Mutating an antibody Fv against a TlpA family reductase

The target is a TlpA family protein disulfide reductase from Bacteroidota.

Target sequence: MSVGNWKTLAAVVLLSLTIIGYWYYRQPRFAAGDRLPDFPITLTEGRTARFSEWTGKYVLIHFWGSWCGPCRAENRELSRIYAEFRERNFDIISVGIEQTRYAWEQACQTDGLVWPHHVLELQRFEGPLAERFHVRAIPTTFLVNPEGVIMGVNLPPAQIERMLREAFKGT

Starting Fv, numbered sequentially along each chain: VH: QVQLQQSGPDVVRPGVSVKISCKGSGYTFTKYSTHWVKQSHAKSLEWIGVIIPHNGETKYNQKFKGKAAITVDKSSSTAYLELARLTSEDSAIYYCASRSIYDSVMYWGQGTSVTVSS VL: DIVLTQSPATLSVTPGDSVSLSCRASQTIYDSLHWYQQKSHESPRLLIKYISILESGIPSRFSGSGSGTDFTLSINSVETEDFGMYFCQQDNAFRLTFGAGTKLELK

Predicted structure:
Amino acid sequence: MSVGNWKTLAAVVLLSLTIIGYWYYRQPRFAAGDRLPDFPITLTEGRTARFSEWTGKYVLIHFWGSWCGPCRAENRELSRIYAEFRERNFDIISVGIEQTRYAWEQACQTDGLVWPHHVLELQRFEGPLAERFHVRAIPTTFLVNPEGVIMGVNLPPAQIERMLREAFKGT
Amino acid sequence: QVQLQQSGPDVVRPGVSVKISCKGSGYTFTKYSTHWVKQSHAKSLEWIGVIIPHNGETKYNQKFKGKAAITVDKSSSTAYLELARLTSEDSAIYYCASRSIYDSVMYWGQGTSVTVSS
Amino acid sequence: DIVLTQSPATLSVTPGDSVSLSCRASQTIYDSLHWYQQKSHESPRLLIKYISILESGIPSRFSGSGSGTDFTLSINSVETEDFGMYFCQQDNAFRLTFGAGTKLELK
């Protein structure tokens, strides 16, 4: 193998490793079928909860921001879904990706986010939960079953609703 | 409107306990946290602690652990602050204040004066 | 704990003067900084929330500014009813802290 062929092979290997590294960086931390570990959740009310407190419930983990138009449209559908299933073993944990608390408060009121469990991360996508879930874009949602296993990622609200109705059939 | 009505002033001897009440109206009591704040004559406002609306859990300033106990009676929409083993350093005005999950600002009671005299 | 440092401790002025009160946080508190007025024998009264948002019923001569760690309450043309104590308060952390206050008094 000539010196030119060796340099070409080395360049291809380096490029391939760069592409593989970039692909790995972009991947979400969790996918459908994964079991979520227990982790701390610092709620806006000042309490630090453990995710294991939601064992036995269907949970929607909901990353959004007041500045995100598609998030705002989705929120109204999620508010309707919450109203339908609030009497069942279903909860929403919302993580606001924000720059100010005021913008978050106004959006919560406007969009009807009446459920009790909210996290506010004012470090853009560098807050604890955004980093743990490797959330790089919003809206991002994780529907989790009572055993802590992800049923779906970024499911449309209509599909979330359909899956919850199927899960609670006969209850 | 949110309104907080506190119990009247207390003058007590050192070593006893006092219990201050704070009755809320104009809001859904269980959706608002209730904070307690101490203001001594020579000092700024000091946060004592909070009772959290969802589970009744309390959180305290470390300075007041063992001194203060915060409780609530949901049926009467009333929060309580109990101060134990009072000394002259506990003489102050004590405020309750409420805030909702969506509003970082607080709605204050009128204050309760506690005087510990020998 | 997040420490709020207010300066000056006392500000002596004549009605009609314009004044500025300073509050500095020991770390970033984003927009979670609020200003209260307290007159003798009264509970604290909210003036300004989230750095610069005037509470309903508060005169427009009050304004707030700042970001991150450095915040200012301004009173344009002080009136006699403005004398009293002024506190900044933060709630960015899971616990509240208050500044020691600035006393605004007649010269």

All structures and outcomes here are a model's predictions, unverified by measurement.

Problem 1. Judge the VH H54->R + VH Y102->F + VL I53->V variant of the starting design: does predicted binding drop?

Solution. No, it climbs, and this variant becomes the template, the running best. VH R54 forms a salt bridge with target E45, which histidine only grazed, despite lying near target R47. In CDR-H3, VH F102 gives up a hydrogen bond to the target L113 backbone but adds target W104 and H118 to its packing on C108. VL V53 still touches target Y102. Charge pairing and aromatic packing may both help.

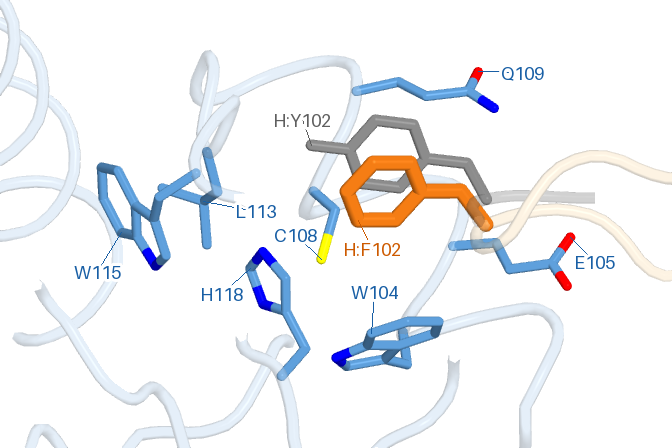
VH Y102->F, old side chain gray and new orange, with target W104, C108, L113 and H118 in blue. The close-ups each come from a single predicted structure, whose polar contacts are dashed; some don't hold up in repeat predictions, and the text doesn't count them.

Problem 2. Is predicted binding preserved, improved, or reduced following VH D103->R + VH S104->M?

Solution. Preserved, so the template stays. VH R103 removes a negative charge beside target E105 but hardly reaches it, while VH M104 gains packing and a backbone hydrogen bond there. These seemingly favorable changes bring no clear benefit.

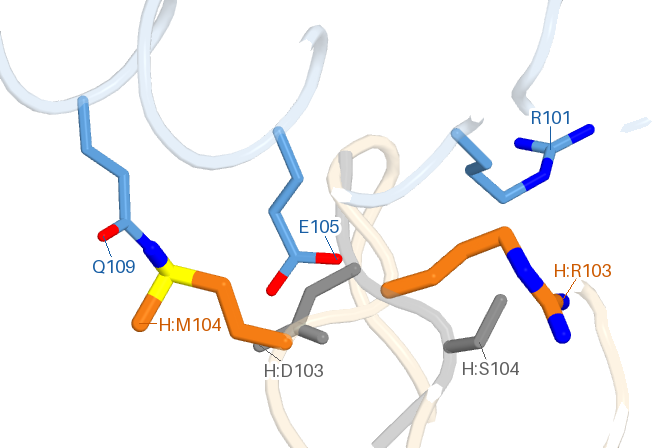
VH D103->R + VH S104->M near target R101 and E105, with the old binder overlaid on the new pose.

Problem 3. Does VH D103->R + VL Y30->V leave modelled binding intact?

Solution. Yes, and it improves it, so both mutations join the template. VH R103 now rests against target E105, replacing the like-charged aspartate, and the smaller VL V30 keeps contact with target L122. VH I101 gains a backbone hydrogen bond to target T44. Charge relief may contribute, but round 2 shows it does not guarantee a gain.

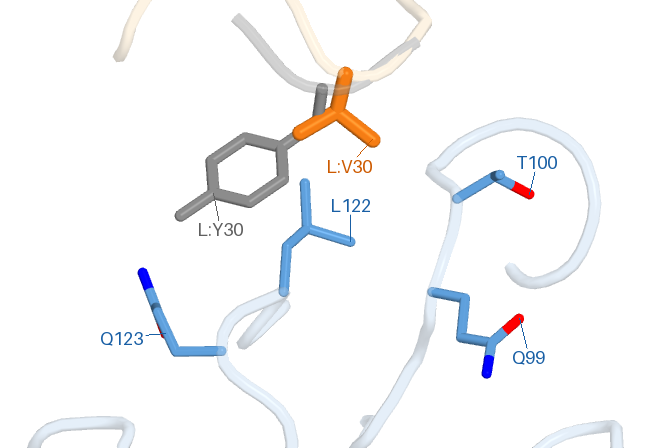
VL Y30->V beside target T100 and L122.

Problem 4. Would VH F102->Y + VH S104->R make predicted binding worse or better?

Solution. Worse. VH Y102 hydrogen-bonds to the backbone of target L113, V114 and W115, but loses phenylalanine's packing on target W104 and backbone bond to target R101. VH R104 bonds to the target T44 backbone while bringing positive charge against target R101. These costs appear to outweigh the new bonds.

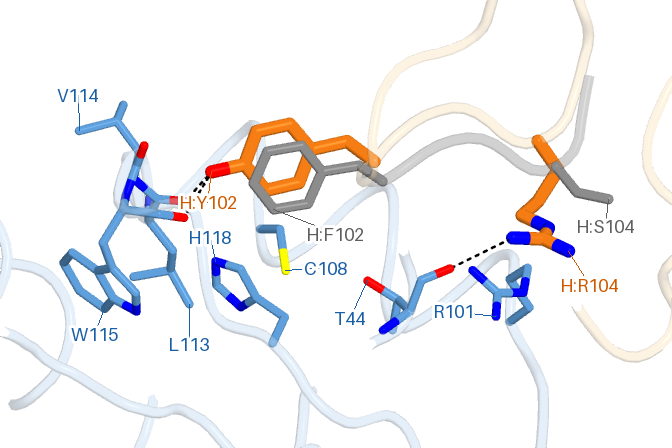
VH F102->Y + VH S104->R among target T44, R101, L113 and W115.

Problem 5. Is VH F102->M + VH R103->Y predicted to be deleterious to binding?

Solution. No, it is about neutral, and the template stays. Flexible VH M102 retains target C108 and H118 but loses W104, while VH Y103 lies against target E105 and Q109. The gains and losses may cancel.

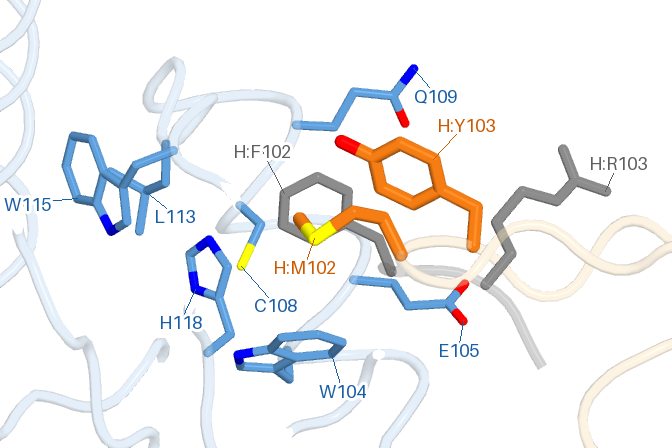
VH F102->M + VH R103->Y near target W104, E105, C108 and Q109.

Problem 6. Is VH R99->T + VL F94->H expected to make the binder stickier?

Solution. Yes, likely stickier, and both mutations enter the template. VH T99 makes no lasting contact but removes a positive charge near target R101. In CDR-L3, VL H94 keeps a ring against target E45 and G46 and adds hydrogen bonds to the target T44 and E45 backbone, which a phenyl ring cannot make. VH S33 also gains a bond to the target E45 backbone. Either mutation could be responsible.

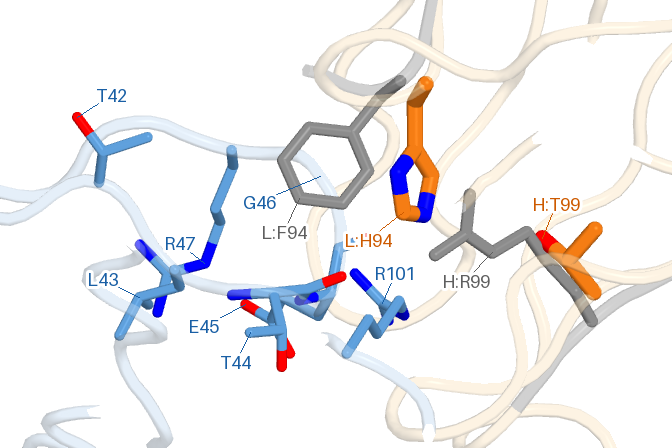
VH R99->T + VL F94->H with target T44, E45, G46 and R101.

Problem 7. Judge VH S33->I + VL D31->N: does computed binding drop?

Solution. Yes, sharply, and the model cannot place the Fv reliably. In the template, VH S33 bonds to the target E45 backbone, and VL D31 to that of target R101 and Y102. Isoleucine lacks the hydroxyl and asparagine the charge, so either loss could matter.

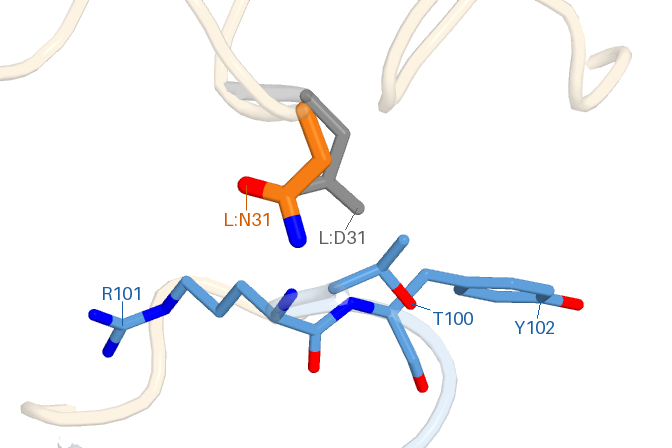
VL D31->N, overlaid on the template's pose, near target T100, R101 and Y102.

Problem 8. Is predicted binding preserved, improved, or reduced following VH I52->V + VH F102->W + VL D31->Q?

Solution. Greatly reduced, with no trustworthy structure to explain why. Valine shortens a side chain resting on target E45 and G46, tryptophan may crowd the site around target C108, and glutamine may disrupt the bonds of VL D31.

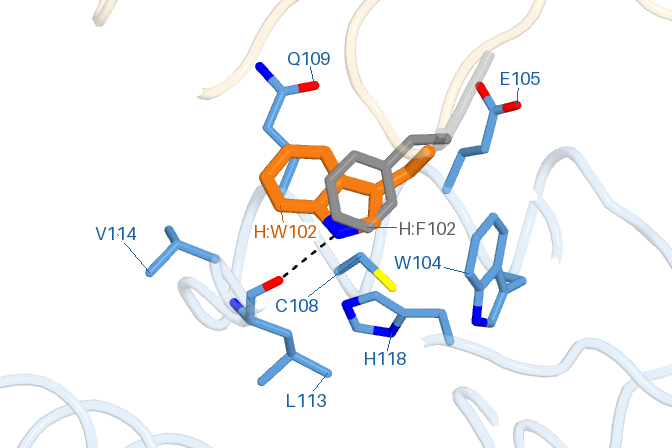
VH F102->W among target W104, C108 and H118.

Problem 9. Does VH K59->G + VH F102->L + VL V53->I leave modelled binding intact?

Solution. No, it impairs it. VH G59 loses lysine's hydrogen bond to the target G46 backbone. VH L102 keeps target C108 and gains a backbone bond to Q109, but leaves W104 and H118, which may prefer a ring. VL I53 touches target Y102 as valine does.

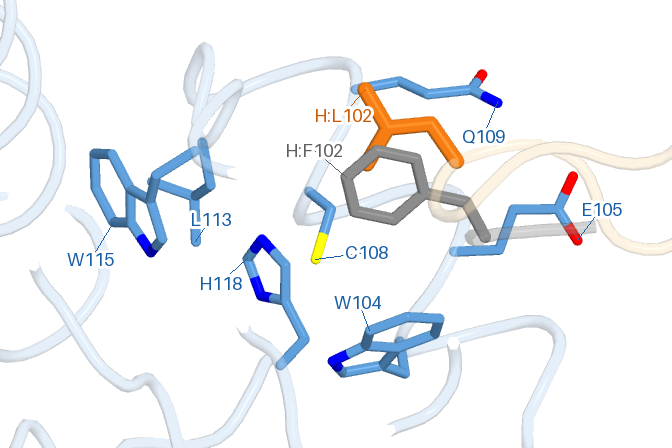
VH F102->L with target W104, C108, Q109 and H118.

Problem 10. Would VH S33->H + VH K59->N make computed binding worse or better?

Solution. Worse. The two positions lose their hydrogen bonds to the target E45 and G46 backbone, and the Fv shifts. VH E57 gains a salt bridge with target R47 but approaches the like-charged target E45, whose bridge to VH R54 breaks. The original pair probably helps hold this target loop in register.

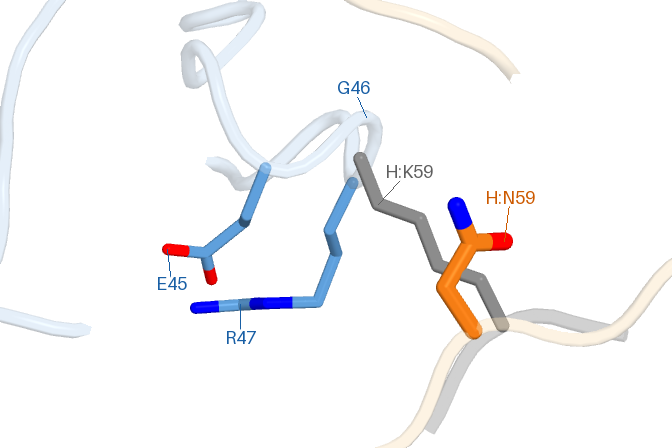
VH K59->N near target E45, G46 and R47, with the old binder overlaid on the new pose.

Problem 11. Is VH K31->M + VH I52->K deleterious to predicted binding?

Solution. Yes, deleterious. VH M31 settles against target V114, previously just brushed, and VH K52 forms a salt bridge with target E45. However, VH R54 loses its own bridge, and VH S33 and VH K59 their original hydrogen bonds. The new lysine seems to compete for a glutamate that already has partners.

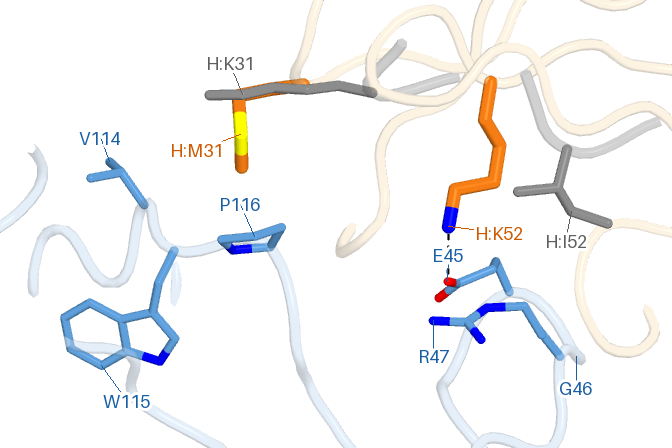
VH K31->M + VH I52->K beside target E45, G46 and V114.

Problem 12. Is VH S33->G + VH E57->Y + VL V30->F expected to make the binder stickier?

Solution. No, likely less sticky. VH Y57 stays against target R47 and bonds to the target G46 backbone, but VH I52 and VH K59 lose hold of that glycine. VH G33 forfeits the bond to target E45, while VL F30 still meets target L122. Again, new contacts may be displacing better ones.

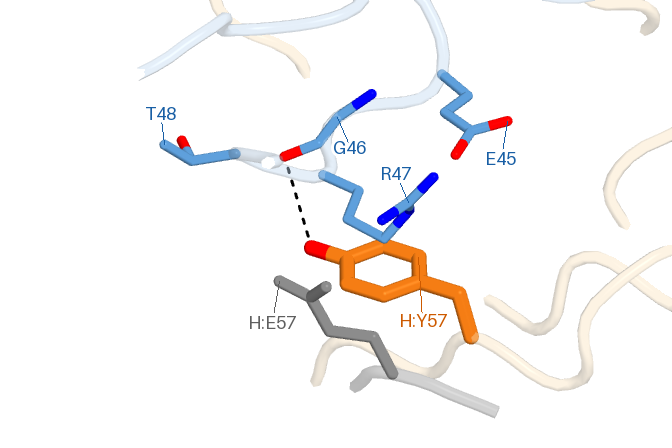
VH E57->Y beside target G46 and R47.

Problem 13. Judge VL Y50->R + VL V53->I: does predicted binding drop?

Solution. Yes, steeply, leaving no dependable pose. The template's VL Y50, in CDR-L2, lies against helix residues R101, Y102 and E105 of the target and hydrogen-bonds to the last. Arginine removes the ring and may repel target R101. It is the likelier culprit, since the starting design accommodates VL I53.

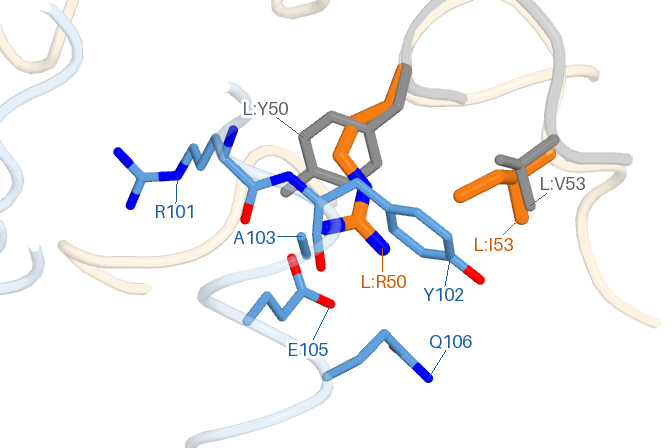
VL Y50->R + VL V53->I, overlaid on the template's pose, near target R101, Y102 and E105.

Problem 14. Is modelled binding preserved, improved, or reduced following VH I52->M + VL D31->P?

Solution. Severely reduced, and the docking is uncertain. Proline cannot reproduce aspartate's bonds to the target R101 and Y102 backbone, and methionine may fit target E45 and G46 less well than branched isoleucine.

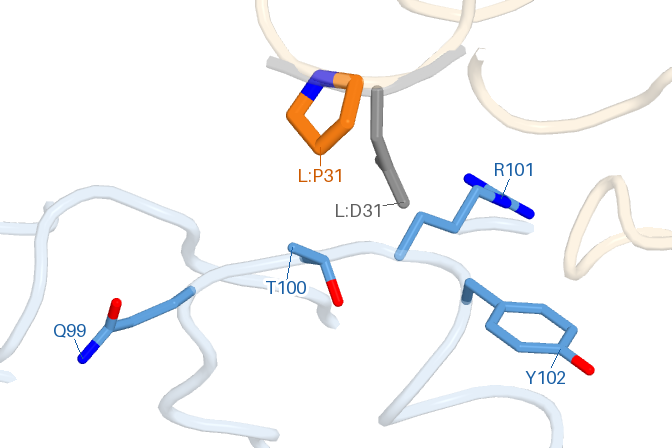
VL D31->P, overlaid on the template's pose, near target T100, R101 and Y102.

Problem 15. Does VL Y50->E + VL H94->N leave predicted binding intact?

Solution. No, it impairs it badly, and no convincing complex emerges. Glutamate would replace tyrosine's packing with a negative charge beside target E105. Asparagine lacks the ring that histidine lays against target E45 and G46.

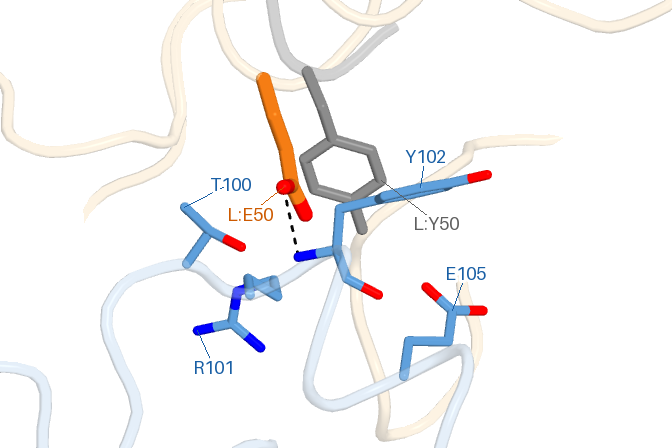
VL Y50->E near target R101, Y102 and E105.

The best design overall is the template from round 6, predicted to bind far better than the start. It carries VH H54->R + VH R99->T + VH Y102->F + VH D103->R + VL Y30->V + VL I53->V + VL F94->H.

Final sequence: VH: QVQLQQSGPDVVRPGVSVKISCKGSGYTFTKYSTHWVKQSHAKSLEWIGVIIPRNGETKYNQKFKGKAAITVDKSSSTAYLELARLTSEDSAIYYCASTSIFRSVMYWGQGTSVTVSS VL: DIVLTQSPATLSVTPGDSVSLSCRASQTIVDSLHWYQQKSHESPRLLIKYISVLESGIPSRFSGSGSGTDFTLSINSVETEDFGMYFCQQDNAHRLTFGAGTKLELK

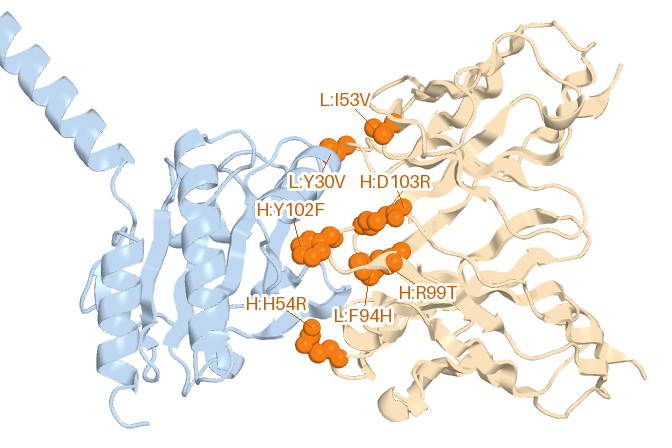
The final complex, target pale blue and binder pale orange, with mutated side chains as orange spheres.

The predictions favor gripping two parts of the target, although mutations come in groups and individual roles remain inferences. Along target T44 to R47, they favor backbone hydrogen bonds from VH S33, VH K59 and VL H94, hydrophobic packing from VH I52 and VH I101, and a salt bridge from VH R54 to target E45. Along the target helix from R101 to C108, they favor aspartate at VL 31, tyrosine at VL 50, phenylalanine at VH 102 and a large, non-acidic side chain at VH 103. Valine suffices at VL 30 and VL 53.

They disfavor like charges near target R101 or E105, and new contacts that displace existing partners of target E45 and G46. Above all, they argue against replacing VL D31 or VL Y50, since every variant that does so fares far worse.